# Computed Substitutions at the Interface Between a Two-Helix Minibinder and a DUF4360 Domain-Containing Protein

The target was a DUF4360 domain-containing protein from Silvanigrellaceae.

Target sequence: MKFLRKFIIGVFGISFAMNASADLPPYVTIPPSVNGQANPSYGGTGCPAGTARAAVSPDLGSFTMIFDEYVVEALGSNSTSRKNCQILVNFDFPQGWSYSLVRLDYRGFYSLSAGATAKQQSLYYFQGSLQQGRLFTMFTGPAQGDYTISDTLGINDLVWSPCGEKRALNINSSLLAQVSSNNPSGFAQLTTDSIDGTVKTTYALKWKKCEQ

Starting binder sequence: MSEYERLIKRLEEAAEAIEKMKKFYQENGPKITDEEEKRLLSQFYEHNIKRNIKKIEKLLKELQ

A model of the two together, with the target as the first chain:
Amino acid sequence: MKFLRKFIIGVFGISFAMNASADLPPYVTIPPSVNGQANPSYGGTGCPAGTARAAVSPDLGSFTMIFDEYVVEALGSNSTSRKNCQILVNFDFPQGWSYSLVRLDYRGFYSLSAGATAKQQSLYYFQGSLQQGRLFTMFTGPAQGDYTISDTLGINDLVWSPCGEKRALNINSSLLAQVSSNNPSGFAQLTTDSIDGTVKTTYALKWKKCEQ
Amino acid sequence: MSEYERLIKRLEEAAEAIEKMKKFYQENGPKITDEEEKRLLSQFYEHNIKRNIKKIEKLLKELQ
Repeated sequence: MKFLRKFIIGVFGISFAMNASADLPPYVTIPPSVNGQANPSYGGTGCPAGTARAAVSPDLGSFTMIFDEYVVEALGSNSTSRKNCQILVNFDFPQGWSYSLVRLDYRGFYSLSAGATAKQQSLYYFQGSLQQGRLFTMFTGPAQGDYTISDTLGINDLVWSPCGEKRALNINSSLLAQVSSNNPSGFAQLTTDSIDGTVKTTYALKWKKCEQ
Repeated sequence: MSEYERLIKRLEEAAEAIEKMKKFYQENGPKITDEEEKRLLSQFYEHNIKRNIKKIEKLLKELQ
């Protein structure tokens, strides 16, 4: 004997209206220099001084990093190559606002023999904050081609700029190439040729007002 | 390190990268019989050489 039980669906009035904040700061720009230094600024084994160019668009709404030497390459059995590039981006916006990175676009090239691997990783954070956003892409050989990666943080993974001080966005990019097997003809190469960011779209930065 | 010394070092590194890639291709190219592996190695070689030649050309302009 089977008892058929009717599910009683309780109708409960929802008293909460979902309030999505649509507030945006009255302006946001990327100044091309800060205190006499280029913005964005950079440094690291993948971007030594003089090997990259930072350009801000004429409307101050986007930036491009172009890399001459951001290449990792592993050749032969059990070989590894790793490099990083620390990038700092300052935004100009009104007092009393906080932002989070949502999206950056990375472009480069990969070439991998069978069994070789490579990884592109980005860490996003603000100095003095304990939270970090982490995104990565794995490449596995045999494979070769150009890549475009749009790093997008999920809403639960957003890292917010501190209120009270306008801290620079820190982006720690890293590249890894690896031939992890006994393969004398094994090779792995990964590059990052450019990074693009924009403040003109709500999908690239998210904003909130700081509490007073 | 001076700007001149930095540029010379980068030129040396590019030349070394070309020589390293040439040795790698010479040592491994003749041993590969699989067509996909041959294609990948050849494309890797070509891409790497072209990248370093372009880097050398840019660095030479900066020395002027």

All structures and binding effects reported here are computed estimates, and experiments would be needed to confirm them.

## Helix 1 beside the target's acidic loop

The first round made the substitution R10Q in helix 1 of the binder. It was predicted to impair binding, so the starting design remained the parent. R10 had packed on the target's T51 and formed a salt bridge with its E69, whereas Q10 made only slight contact with either residue. Glutamine is polar but uncharged, so the lost charge pairing with E69 probably accounts for much of the drop.

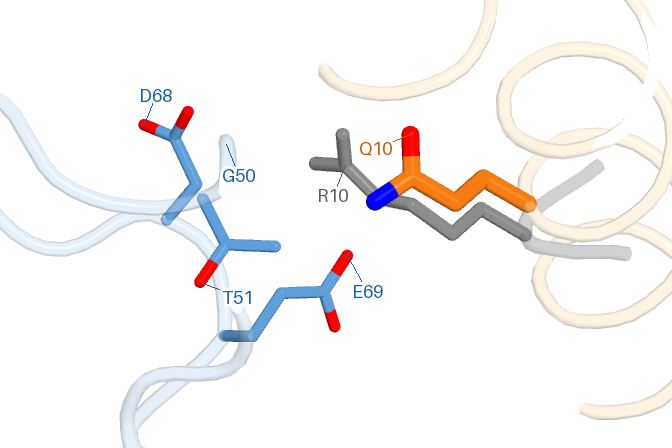
Close-up of R10Q, with the target's G50, T51, D68 and E69 in blue, the old side chain in gray and the new one in orange. These views use one predicted model apiece and draw its polar contacts as dashes; a bond that most other predictions lack is treated as absent in the text.

## Helix 2 along the target's strands and loops

The next round made L40D, near the start of helix 2. This was a poorer predicted binder than the parent and was not kept. L40 had packed on the target's P142, while D40 only grazed P142 and F187. The neighboring Q43 also lost its hydrogen bond to the target's Q144. A charged aspartate is likely a poor match for a surface formed by proline and phenylalanine.

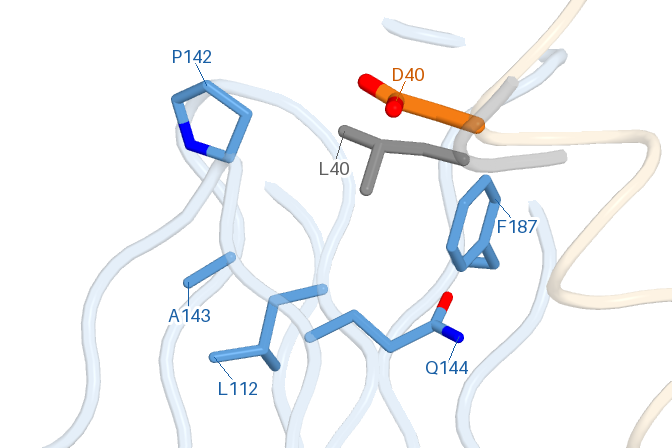
Close-up of L40D with the target's L112, P142, A143, Q144 and F187.

N48T came next, in the middle of helix 2. Computed binding went up, and the design carrying T48 became the parent. N48 had hydrogen-bonded to the target's E73, and T48 hydrogen-bonded to the target's Q189 instead. One hydrogen bond replaced another, so the contacts alone do not explain the gain.

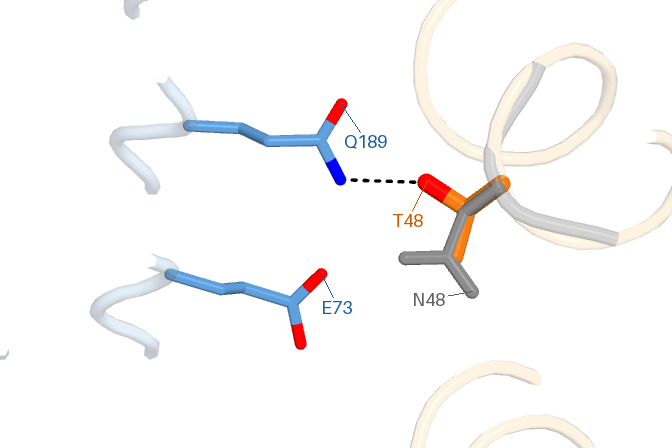
Close-up of N48T with the target's E73 and Q189.

The following round tested K55L, farther along the same helix. The substitution was computed to be favorable and was carried forward into a new parent. K55 had both packed on the target's E69 and paired with its charge; L55 kept the packing but gave up the salt bridge. Elsewhere, the binder's L40 now also packed on the target's Q144. Leucine is the greasier side chain, and its packing may have outweighed the lost charge pair, although the contacts do not settle the point.

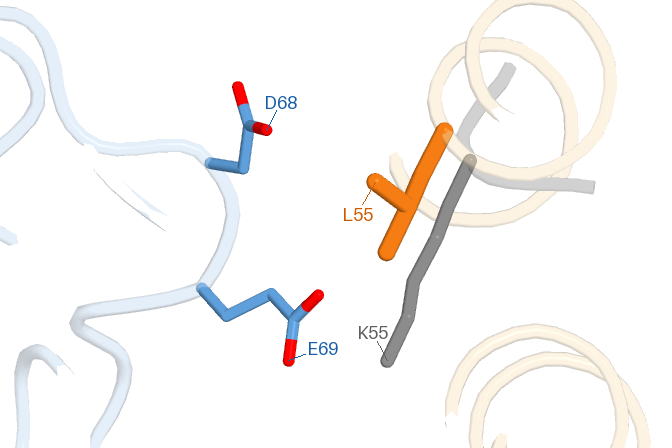
Close-up of K55L with the target's D68 and E69.

Two substitutions on helix 2, H47F and R51K, were then made together. The pair was predicted to impair binding by a large margin, and the parent stood. F47 kept the packing that H47 had made on the target's F109 and added contact with Q189. K51, by contrast, lost R51's firm packing on the target's V71 and made only faint contact with D68, V71 and D193. Lysine keeps the positive charge of arginine but is less bulky, so the weakened packing at position 51 may have contributed. The two effects were not separated.

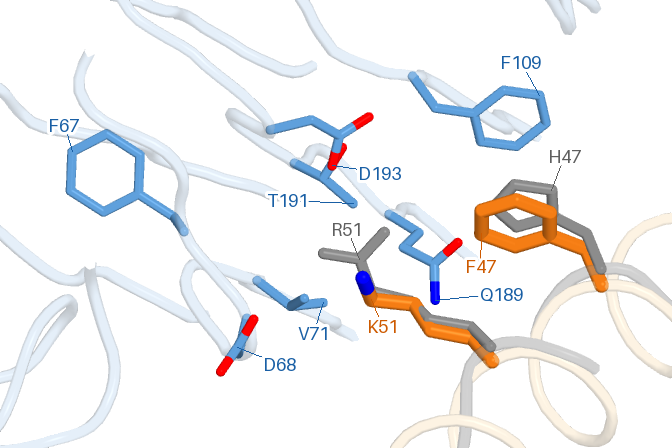
Close-up of H47F and R51K with the target's F67, D68, V71, F109, Q189, T191 and D193.

Position 40 was revisited with L40G. Computed binding went down sharply, and the parent was retained. In the parent, L40 packed on the target's P142, Q144 and F187; at G40, only a hydrogen bond from the binder's backbone to the target's S111 remained. The binder's R10 no longer packed on T51, and Q43 lost its hydrogen bond to Q144, while E36, E37 and F44 picked up new contacts that evidently did not compensate. Glycine has no side chain to fill the space leucine had occupied, which probably explains part of the loss.

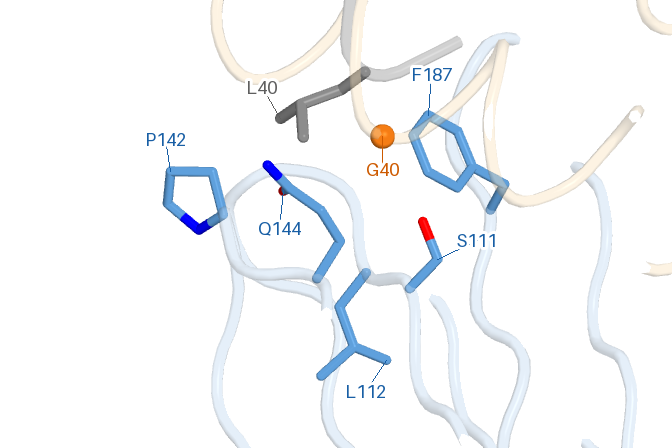
Close-up of L40G with the target's S111, L112, P142, Q144 and F187.

Q43N followed, one turn along from position 40. It left predicted binding essentially unchanged, and the parent was kept. Like Q43, N43 hydrogen-bonded to the target's Q144, and the binder's L40 added a backbone hydrogen bond to the same residue. Both side chains end in the same amide group, which fits the neutral result.

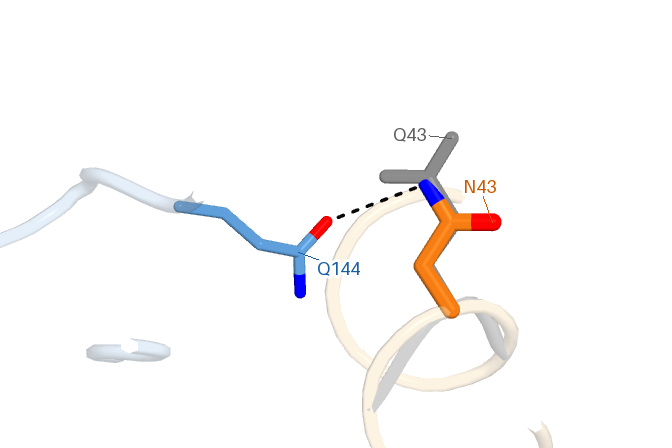
Close-up of Q43N with the target's Q144.

Near the end of helix 2, K58R was tested next. Computed binding was about level with the parent, which stayed in place. K58 had packed on the target's D68 and formed a salt bridge with it. R58 preserved the salt bridge but not the packing, and it also came close to the target's R53, which carries the same charge. The retained pairing with D68 may have been offset by that nearby positive charge.

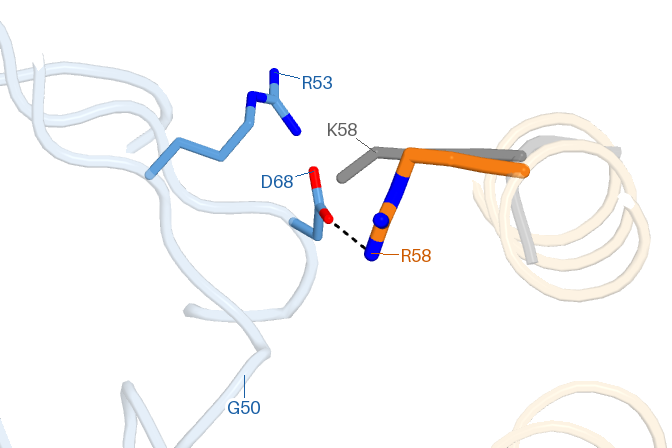
Close-up of K58R with the target's G50, R53 and D68.

L40N and F44V were then introduced together on helix 2. The double substitution was a poorer predicted binder, and the parent was unchanged. N40 held on to the target's Q144 but lost P142 and F187. V44 still packed on S111, F187 and Q189 but no longer reached E73 or L75, which F44 had covered. Both changes reduced nonpolar surface, a likely cause of the decline, though the round cannot divide the loss between them.

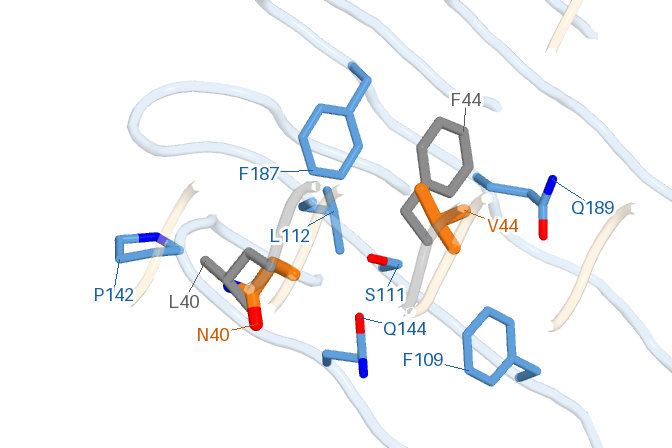
Close-up of L40N and F44V with the target's F109, S111, L112, P142, Q144, F187 and Q189.

## Position 10 and the target's D68 and E69

R10I returned to helix 1. It was computed to be strongly unfavorable, and the parent was kept. In the parent, R10 packed on the target's T51, hydrogen-bonded to the backbone of G50 and formed salt bridges with D68 and E69. With I10, the model could not place the binder on the target with confidence, so there are no reliable new contacts to compare. Isoleucine cannot pair with acidic residues, which is consistent with a loss here.

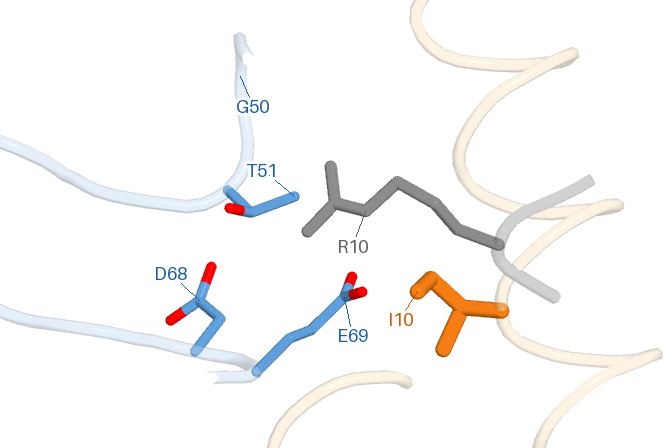
Close-up of R10I with the target's G50, T51, D68 and E69.

## Helix 2 facing the target's P142 and Q144

This round combined L40Y with Q43H. The pair was predicted to impair binding severely, and it was not carried forward. The contacts give no explanation. Y40 still packed on the target's P142, Q144 and F187, added A143, and made a backbone hydrogen bond to Q144; H43 kept its hydrogen bond to Q144 and packed on it as well. Tyrosine is larger than leucine and carries a polar hydroxyl, so it may have fitted less comfortably, but the histidine could equally have been at fault.

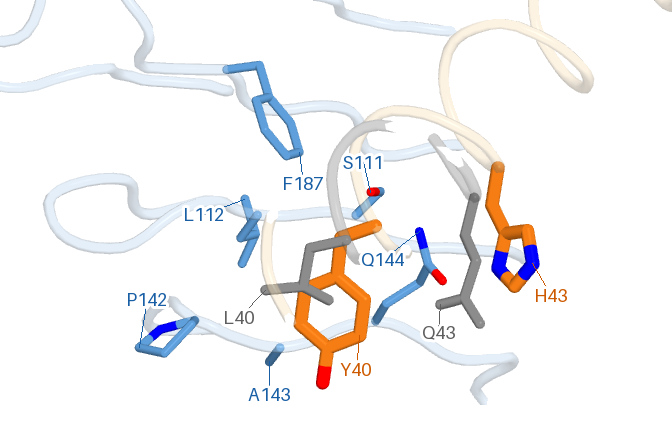
Close-up of L40Y and Q43H with the target's S111, L112, P142, A143, Q144 and F187.

## The end of helix 1 and the target's P184 and S185

F24V altered the aromatic residue near the end of helix 1. Computed binding fell far below that of the parent, which was retained. F24 had packed on the target's L75, S185 and F187, and V24 made only marginal contact with L75. The binder's L40 also lost its packing on Q144. Valine is smaller and not aromatic, so it probably could not span the same patch.

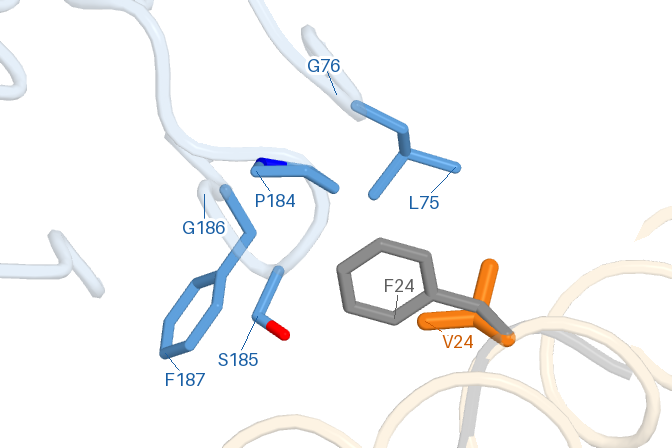
Close-up of F24V with the target's L75, G76, P184, S185, G186 and F187.

N28Q, at the end of helix 1, was paired with R39K in helix 2. The combination was a better predicted binder, and both substitutions entered the new parent. N28 had packed on the target's S185; Q28 packed on both P184 and S185. Position 39 had no steady contact with the target before or after. The longer glutamine side chain may explain the gain, but neither substitution was tested alone.

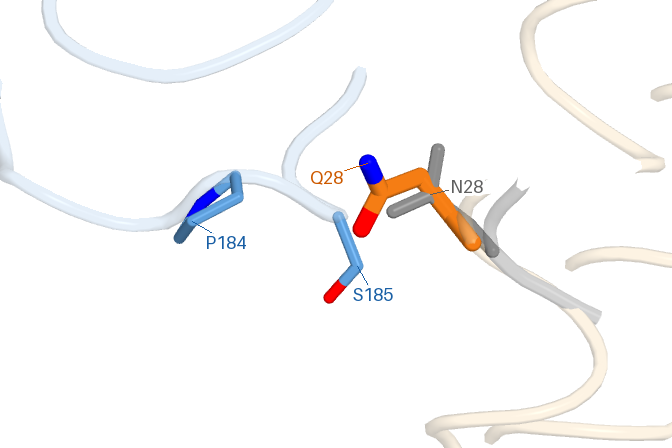
Close-up of N28Q with the target's P184 and S185.

## Both helices around the target's L75 and F187

L41I changed a residue of helix 2. Predicted binding was much the same as the parent's, and the parent stayed. I41 packed on the target's F187 just as L41 had. L55 gained contact with D68, while F44 lost its contact with S111. Leucine and isoleucine are similar in size and equally nonpolar, in keeping with the flat result.

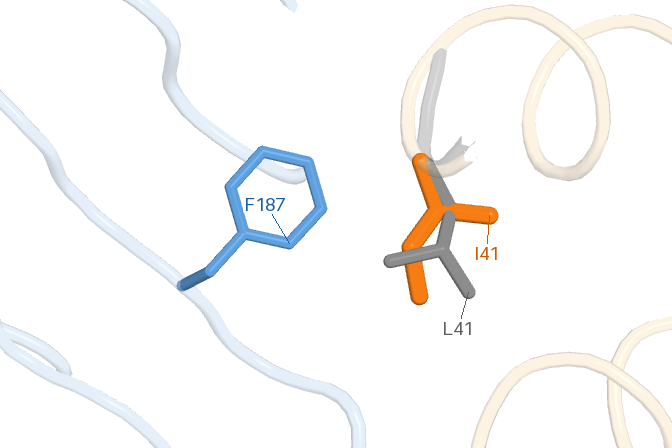
Close-up of L41I with the target's F187.

K20R, on helix 1, was tested next. It made no appreciable difference to computed binding, so the parent was kept. R20 still packed on the target's L75, as K20 had, and gained a salt bridge with E73. Meanwhile, the neighboring M21 lost its packing on L75, which may have cancelled the benefit of the added charge pair.

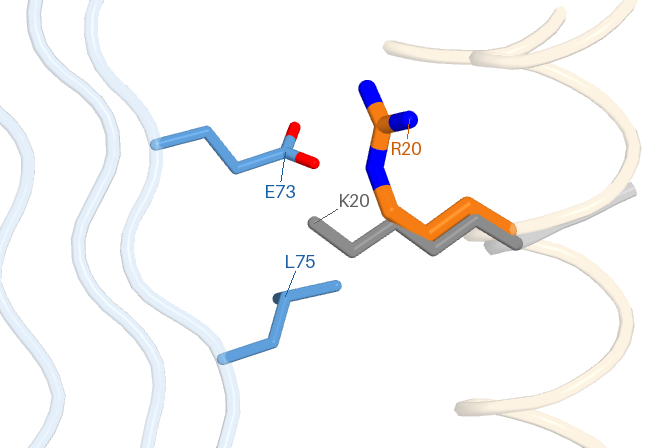
Close-up of K20R with the target's E73 and L75.

R6E on helix 1 was then combined with F44V on helix 2. The pair was predicted to impair binding by a wide margin, and the parent was not replaced. R6 had only brushed the target's A49, and E6 had no steady contact. V44 packed on F187 alone, whereas F44 had also covered E73, L75, S111 and Q189. R10 lost its salt bridge with D68, and K20 its packing on L75. The smaller side chain at position 44 likely contributed, but a share for R6E cannot be excluded.

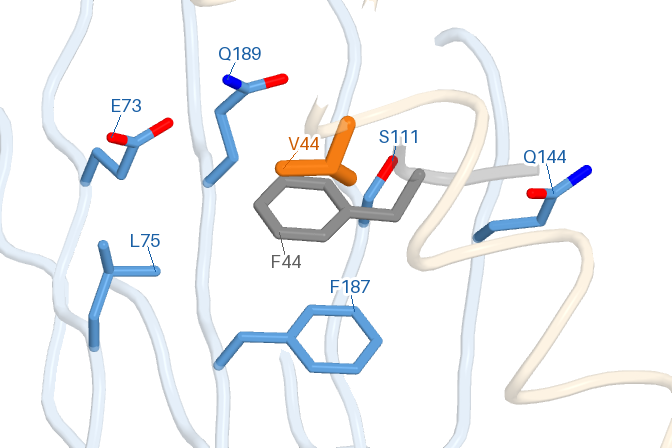
Close-up of F44V with the target's E73, L75, S111, Q144, F187 and Q189.

## The final design

The best design was the parent that emerged from the N28Q and R39K round. It carried N28Q, R39K, N48T and K55L, and was a far better predicted binder than the starting design.

Final binder sequence: MSEYERLIKRLEEAAEAIEKMKKFYQEQGPKITDEEEKKLLSQFYEHTIKRNIKLIEKLLKELQ

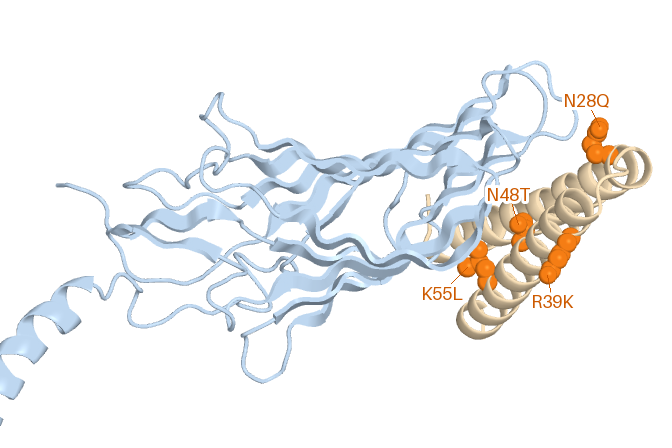
The whole final complex, with the target in pale blue, the binder in pale orange and the side chains that differ from the start as orange spheres.

## What this target wants from a binder

The predictions favor a nonpolar core flanked by positive charge. Facing the target's L75 and F187, they favor phenylalanine at position 24, where valine alone was costly, and probably at 44, where valine was tried only alongside other substitutions. Position 41 accepted either leucine or isoleucine. Position 40 favors leucine against P142, Q144 and F187: aspartate and glycine each lowered predicted binding on their own, and asparagine and tyrosine did so in pairs.

Near the target's D68 and E69, arginine is favored at position 10, since neither glutamine nor isoleucine could replace its charge. Lysine or arginine served equally at 58. Yet acidic neighbors do not call for a positive charge everywhere, because leucine outperformed lysine at 55 beside E69. At position 20, lysine and arginine were interchangeable.

Among the polar positions, threonine is favored at 48, and either glutamine or asparagine at 43 can hydrogen-bond to Q144. Glutamine at 28 looks favorable beside P184 and S185, with the reservation that it arrived together with R39K. Keeping H47 and R51 is the cautious choice, as their joint replacement was unfavorable.

The predictions advise against putting a charge or a glycine at position 40, shrinking the aromatic residue at 24, or removing the positive charge at 10. They also show that added contacts alone do not guarantee better predicted binding.